Designing a nanobody against the flagellar rod protein FlgC

The target is the bacterial flagellar basal-body rod protein FlgC: MSYFDILKIASTGLSAQRIRINVISSNLANANTTRTEDGTPYQKREVIFRTILDGELRGGVRVEKVVRDEKPPILKYEPGHPDANEEGYVAYPNINPIEEMVNMLEASRSYEANVTVLNTAKQLALKALEIGRA

The starting nanobody, numbered sequentially along its chain, is: QVQLQESGGGLVQAGGSLRLSCAASGSTFSDNIMGWYRQAPGKEREFVATIITIFYSNYADSVKGRFTISRDNAKNTVYLQMNSLKPEDTAVYYCAVESINREKYTVEIDYWGQGTQVTVSS

In silico complex, binder last:
């Protein structure tokens, strides 16, 4: 496996994890958004990954799609809330903010590991070019 | 044990700016959650800002848009840039190390700093 192959594969992981980080950030920022433009609470987004099985990027990862979680909203009794229904309940996004925080830590760790792999491979490639100049 | 040392507090005129620093000694890992809290005289300690990673920070509504939390993992240091300061921001500011308790669905404070006084005059 060449240094270029390592760079290409790590780059797919970096791209995929950046998308995941952005999705998790949106979910955390909107964990309490009871009303979006269509009048309903924010719906959690999920990223679906796929392993690249063929070609020069074989063994890498890409984002297949970003989907909305179809779980029903969580009802909380808050009769003073502007979005409360006639019975005093407010519909909140079905987002567990603690689990999303864990997901953010994991995604950030994976992103930093991919950056480290890329930097190491780049440094090795540059050192190889310097030796070849002798 | 982890020890946290805040600095950068002081007296500032309303509308001014301060930058607080919190240096960790002992051990603080780059994947720890860091936060800033404050306590005004006669009031309970309240949340100001938290930084989960360099990609995600959260703020109390009262400081949103005026304060920015950041971190330098190489120096084990977290910062709080405070702009457009108001007399209501007068408090002792505390740095904290936080952790996630997945069983209780809570974020818990593992360590507190000593605090630094911020005074905003009219």

All structures and binding outcomes here are computational predictions, and none has been measured.

1. Tyr56Val, in the binder's CDR2, was predicted to bind far more weakly than the starting design, which served as the first baseline. Tyr56 had rested against Ser25, Leu28 and Met104 on the target's helices, whereas the variant could not be placed reliably. Valine is hydrophobic but short, and probably could not span the surface that the ring had covered.

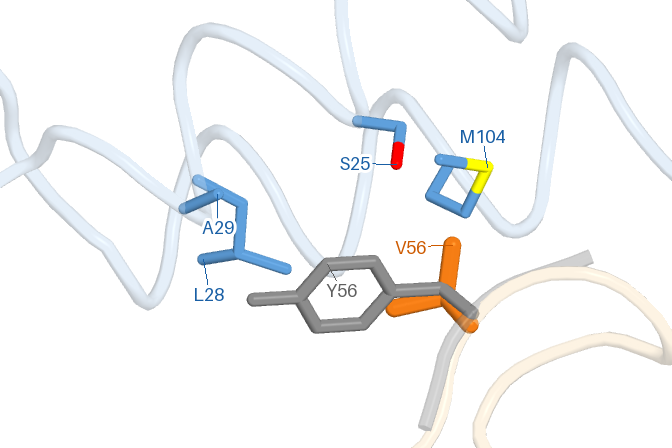
Tyr56Val is shown near target Ser25, Leu28 and Met104, with the old side chain gray, the new one orange and target residues blue. Each close-up shows one of several predicted models, with close polar atoms joined by dashes; the text follows the consensus of the predictions, so the two can differ.

2. Arg102Tyr, in CDR3, underperformed severely in silico. The binder's arginine had formed a salt bridge with target Glu99 and lain against target Val102. No dependable binding mode emerged with tyrosine, which suggested that a neutral ring was a poor substitute for a flexible chain ending in a positive charge.

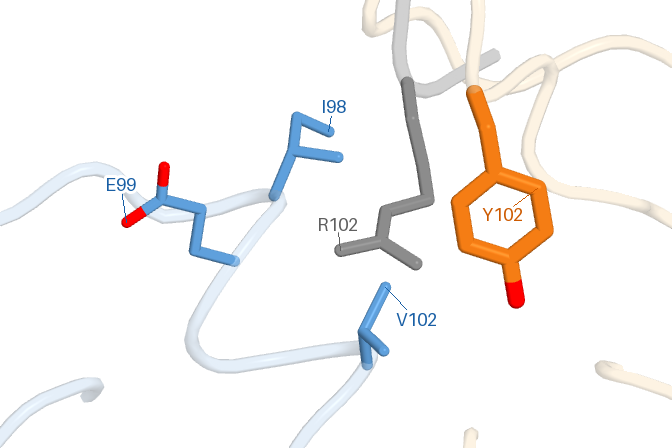
Arg102Tyr is shown with target Ile98, Glu99 and Val102.

3. Tyr56Glu was predicted to be very harmful. The ring's contacts with target Ser25, Leu28 and Met104 gave way to an uncertain placement of the whole nanobody. Burying a carboxylate beside leucine and methionine means stripping away its water with little in return, a likely cost on top of losing the ring.

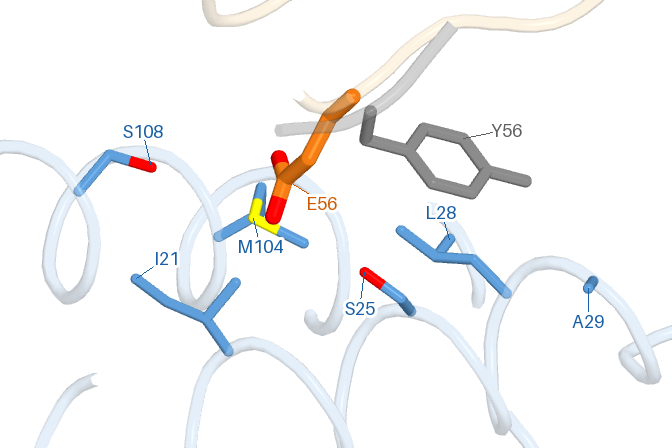
Tyr56Glu is laid onto the baseline's pose near target Ser25, Leu28 and Met104.

4. Thr53Ile and Tyr56Gly together fell far below the baseline in silico. In CDR2, Thr53 had touched target Met104, Leu105 and Ser108 and hydrogen-bonded to that serine. Isoleucine has no hydroxyl for such a bond, and glycine removed the side chain at 56 altogether. The modelled complex was unreliable, and the loss could not be divided between the edits.

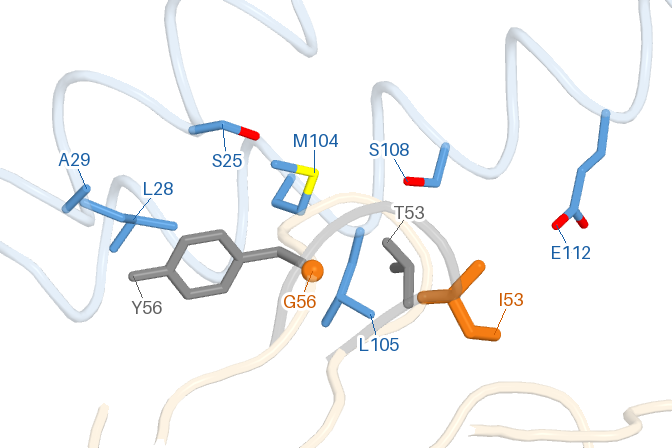
Thr53Ile and Tyr56Gly are laid onto the baseline's pose near target Leu28, Met104, Leu105 and Ser108.

5. Tyr56Phe was predicted to bind more weakly, though the drop was smaller than with valine or glutamate. Keeping the ring may have preserved some of the fit to target Ser25, Leu28 and Met104, but the pose was still uncertain. No hydrogen bond had been identified for the tyrosine hydroxyl, so the contacts did not explain why removing it mattered.

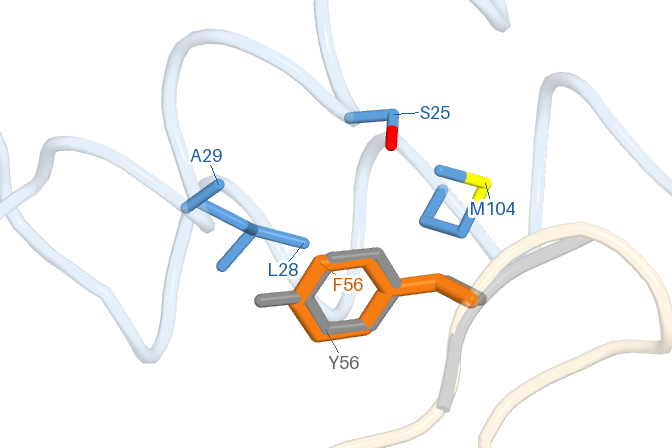
Tyr56Phe is shown with target Ser25, Leu28, Ala29 and Met104.

6. Tyr105Arg with Val107Arg, both in CDR3, outperformed the baseline in silico. Tyr105 had leaned on target Asn96 and Ile98, while Arg105 only brushed those residues and Glu99. Arg107 lay against target Met101, as valine had. Extra positive charge near Glu99 may have helped, although no new salt bridge appeared and neither edit was tested alone. Both were carried into the new baseline.

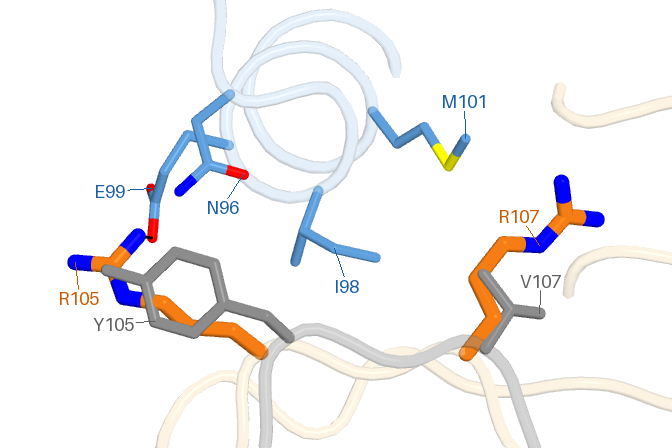
Tyr105Arg and Val107Arg are shown with target Asn96, Ile98, Glu99 and Met101.

7. Combining Phe55Gly with Arg105Leu was predicted to weaken binding greatly, and gave no trustworthy pose. Phe55, in CDR2, had nestled among target Arg18, Ile21, Ser108 and Tyr111, while Arg105 had only grazed Asn96, Ile98 and Glu99. Deleting the well-packed ring seemed the likelier cause, but a positive charge was lost at the same time.

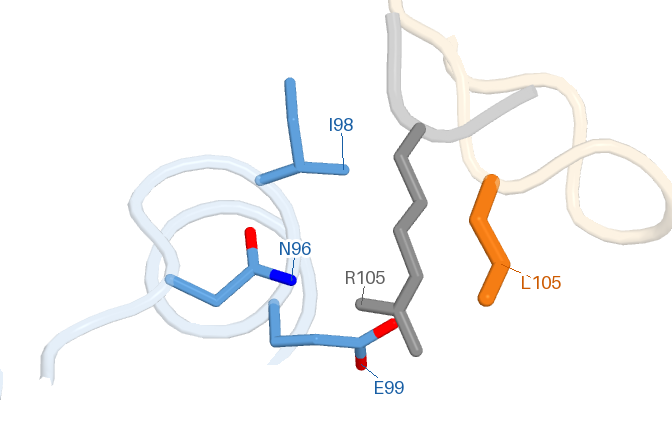
Arg105Leu is laid onto the baseline's pose near target Asn96, Ile98 and Glu99.

8. Tyr56Glu paired with Arg105Tyr underperformed by a wide margin in silico, leaving the binder's position unresolved. The first edit again put a charge where a ring had met target Ser25, Leu28 and Met104, and the second restored the original tyrosine near Asn96 and Ile98. Since Tyr56Glu alone had fared very poorly in variant 3, little could be inferred about the reversion.

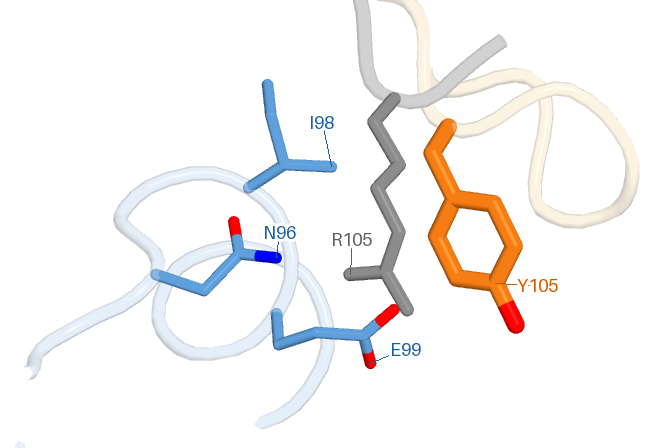
Arg105Tyr is laid onto the baseline's pose near target Asn96, Ile98 and Glu99.

9. For Arg102Trp, the prediction was much weaker binding. Tryptophan offers ample surface that might have covered target Val102, but it cannot replace the salt bridge to Glu99, and no convincing complex was obtained. As with tyrosine, aromatic bulk apparently did not make up for the missing charge.

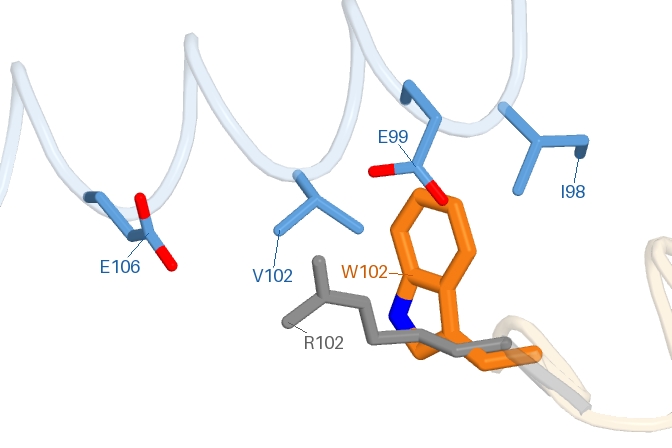
Arg102Trp is laid onto the baseline's pose near target Glu99, Val102 and Glu106.

10. Arg102His was predicted to be harmful, though less so than tryptophan. The binder's histidine kept the contact with target Val102 but lost the salt bridge to Glu99. Histidine is shorter than arginine and mostly uncharged at neutral pH. Because the packing survived, this variant pointed more directly to the value of the charge pair.

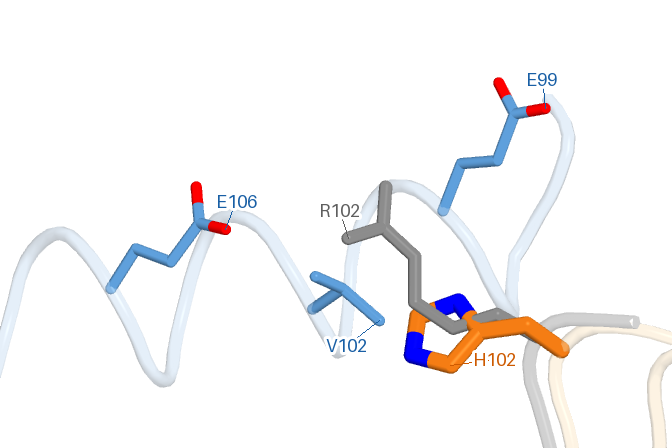
Arg102His is shown with target Glu99, Val102 and Glu106.

11. Phe55Glu underperformed drastically in silico. Phenylalanine had sat against target Arg18, Ile21, Ser108 and Tyr111, and with glutamate the nanobody had no well-defined placement. A nearby arginine might seem to invite an acidic partner, but the ring had probably used that residue as a packing surface, along with the isoleucine and tyrosine.

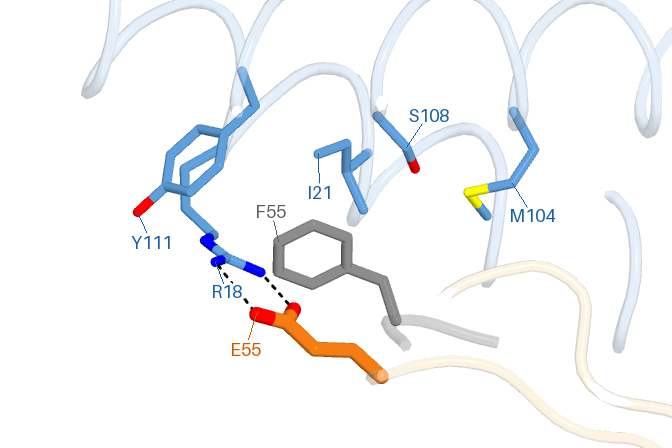
Phe55Glu is shown with target Arg18, Ile21, Ser108 and Tyr111.

12. Ile100Phe together with Arg105Tyr was predicted to bind more weakly. In the baseline's CDR3, Ile100 fitted against target Ile98, Met101 and Val102, and Arg105 made glancing contacts nearby. The variant's pose was doubtful. A rigid ring may have crowded a patch suited to isoleucine, or reversing part of variant 6 may have been responsible.

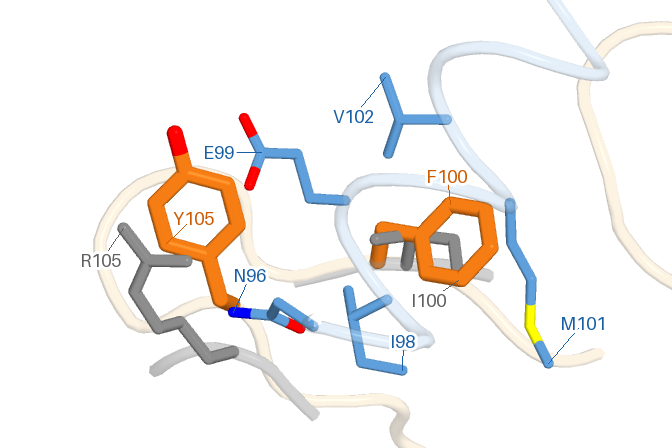
Ile100Phe and Arg105Tyr are shown with target Asn96, Ile98, Glu99, Met101 and Val102.

13. Phe55Met was predicted to be highly harmful, with no reliable arrangement of the two proteins. Methionine retains hydrophobic character and much of phenylalanine's size, but it is flexible and has no flat face. The site formed by target Arg18, Ile21, Ser108 and Tyr111 therefore seemed to select for ring shape as well as hydrophobicity.

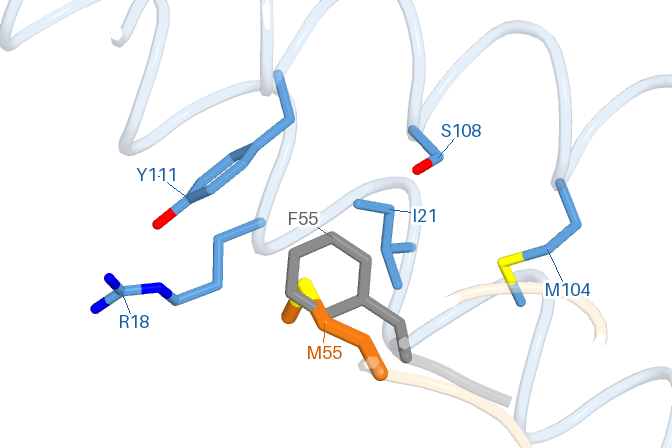
Phe55Met is shown with target Arg18, Ile21, Ser108 and Tyr111.

14. With Tyr56Phe and Arg107Tyr, predicted binding weakened sharply. Tyr56 had covered target Ser25, Leu28 and Met104 and Arg107 had touched Met101, but the variant's contacts could not be established. Tyr56Phe alone had cost less in variant 5, hinting that the edit at 107 added to the loss, although the two baselines differed.

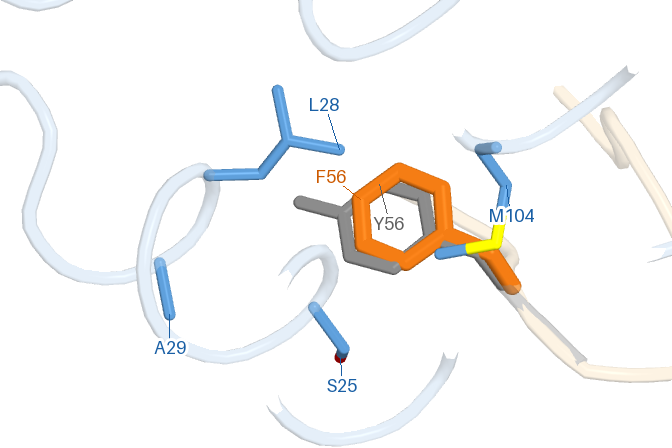
Tyr56Phe is shown with target Ser25, Leu28, Ala29 and Met104.

15. Phe55Ile plus Arg107Thr heavily underperformed the baseline in silico and yielded no credible pose. A branched aliphatic group replaced the ring beside target Ile21 and Tyr111, while a short neutral residue replaced the arginine on Met101. The result agreed with a preference for a ring at 55, though either edit could have contributed.

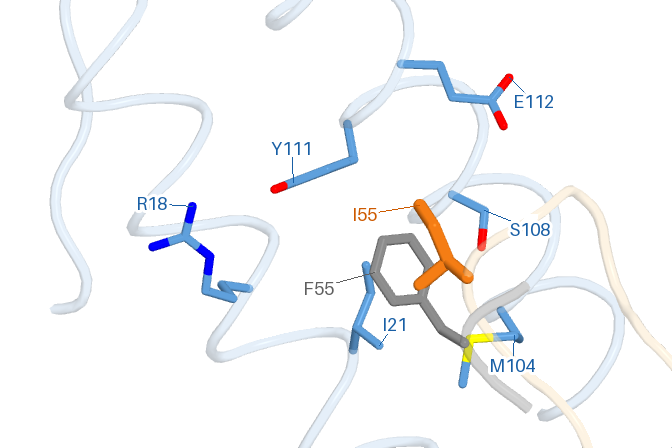
Phe55Ile is shown with target Arg18, Ile21, Ser108 and Tyr111.

16. Thr53Gly and Thr106Ser were jointly predicted to bind more tightly. Thr53 had pressed against target Met104, Leu105 and Ser108, whereas glycine only skimmed the last two. Position 106, in CDR3, grazed target Ile98 both before and after. The gains appeared elsewhere: the backbone of binder Ile54 hydrogen-bonded to target Ser108, Ile54 packed against Glu112, and framework Asn73 hydrogen-bonded to that glutamate. Glycine may have let CDR2 settle differently on the helix, but its effect was not isolated. The pair entered the baseline.

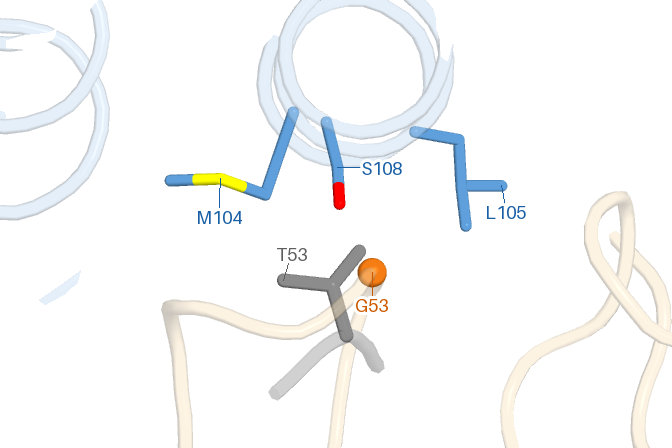
Thr53Gly is shown with target Met104, Leu105 and Ser108.

17. Asn32Lys, in CDR1, was predicted to be helpful. Both asparagine and lysine made only marginal contact with target Leu105, and neighbouring binder Asp31 lost its salt bridge to target Arg109. The contacts thus offered no explanation for the gain. The lysine was kept, and this variant became the baseline.

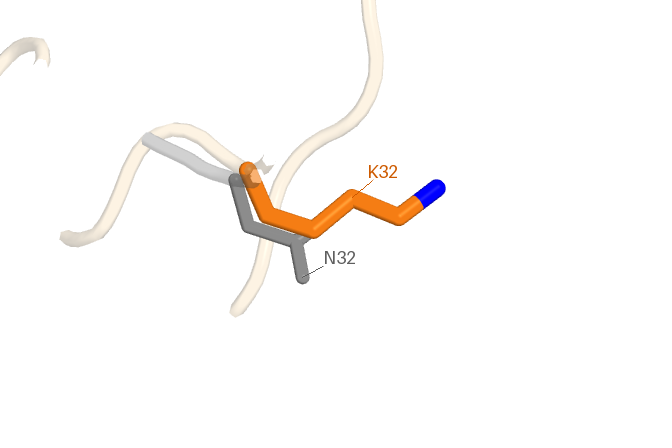
Asn32Lys is shown with no target residue close enough to be drawn.

18. Ile54Met with Tyr56Ser was predicted to bind more weakly. Met54 preserved both the backbone hydrogen bond to target Ser108 and the packing against Glu112. Ser56 still reached target Met104 but no longer touched Ser25 or Leu28. That shrunken contact was the likelier source of the loss, and suggested that a hydroxyl without the ring was insufficient.

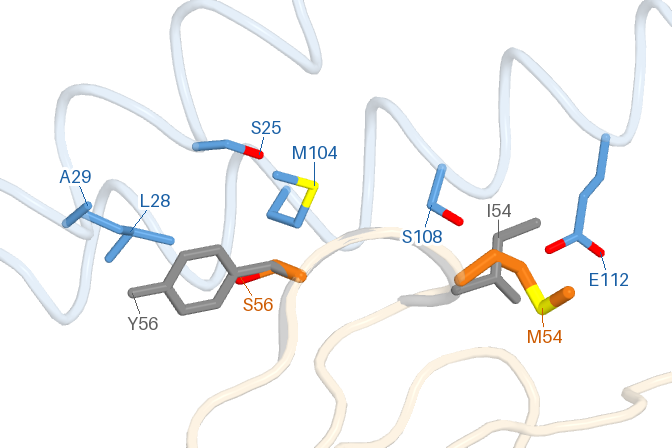
Ile54Met and Tyr56Ser are shown with target Ser25, Leu28, Met104, Ser108 and Glu112.

The best design overall was variant 17, carrying Asn32Lys, Thr53Gly, Tyr105Arg, Thr106Ser and Val107Arg. It was predicted to bind far more tightly than the starting nanobody, with moderate confidence in its modelled interface.

Its sequence is: QVQLQESGGGLVQAGGSLRLSCAASGSTFSDKIMGWYRQAPGKEREFVATIIGIFYSNYADSVKGRFTISRDNAKNTVYLQMNSLKPEDTAVYYCAVESINREKRSREIDYWGQGTQVTVSS

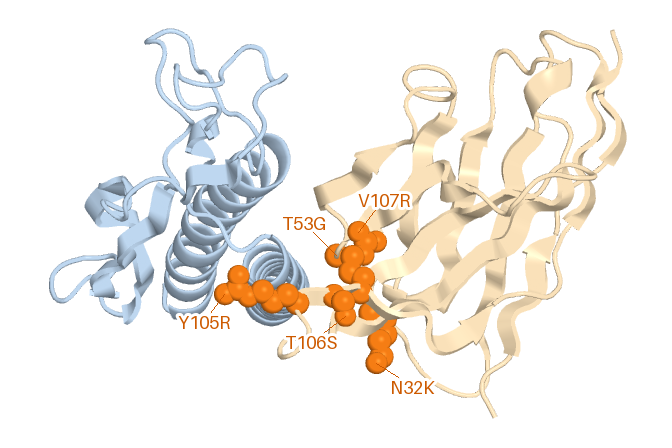
The final complex is shown with the target pale blue, the binder pale orange and the side chains that differ from the start as orange spheres.

The predictions favored a binder that covered FlgC's helical surface with two aromatic rings and a charge pair. Phe55 lay among target Arg18, Ile21, Ser108 and Tyr111, and Tyr56 spanned Ser25, Leu28 and Met104. Binder Arg102 supplied the long, positive side chain that reached target Glu99 while resting on Val102. Aliphatic residues filled in between, with Ile52, which was never varied, on target Met101, Met104 and Leu105, and Ile100 on Met101 and Val102.

Around these positions, the predictions favored arginines at binder 105 and 107, against target Asn96 and Met101, and glycine at 53 with serine at 106, each supported only as a pair. The latter pair came with hydrogen bonds from the Ile54 backbone to target Ser108 and from Asn73 to Glu112. Lysine was preferred at 32 for reasons that remained unclear. The changes to avoid, as far as the predictions went, were replacing the ring at 55 with a small, aliphatic or acidic residue, shrinking or charging Tyr56 or even removing its hydroxyl, and trading the charge of Arg102 for a ring.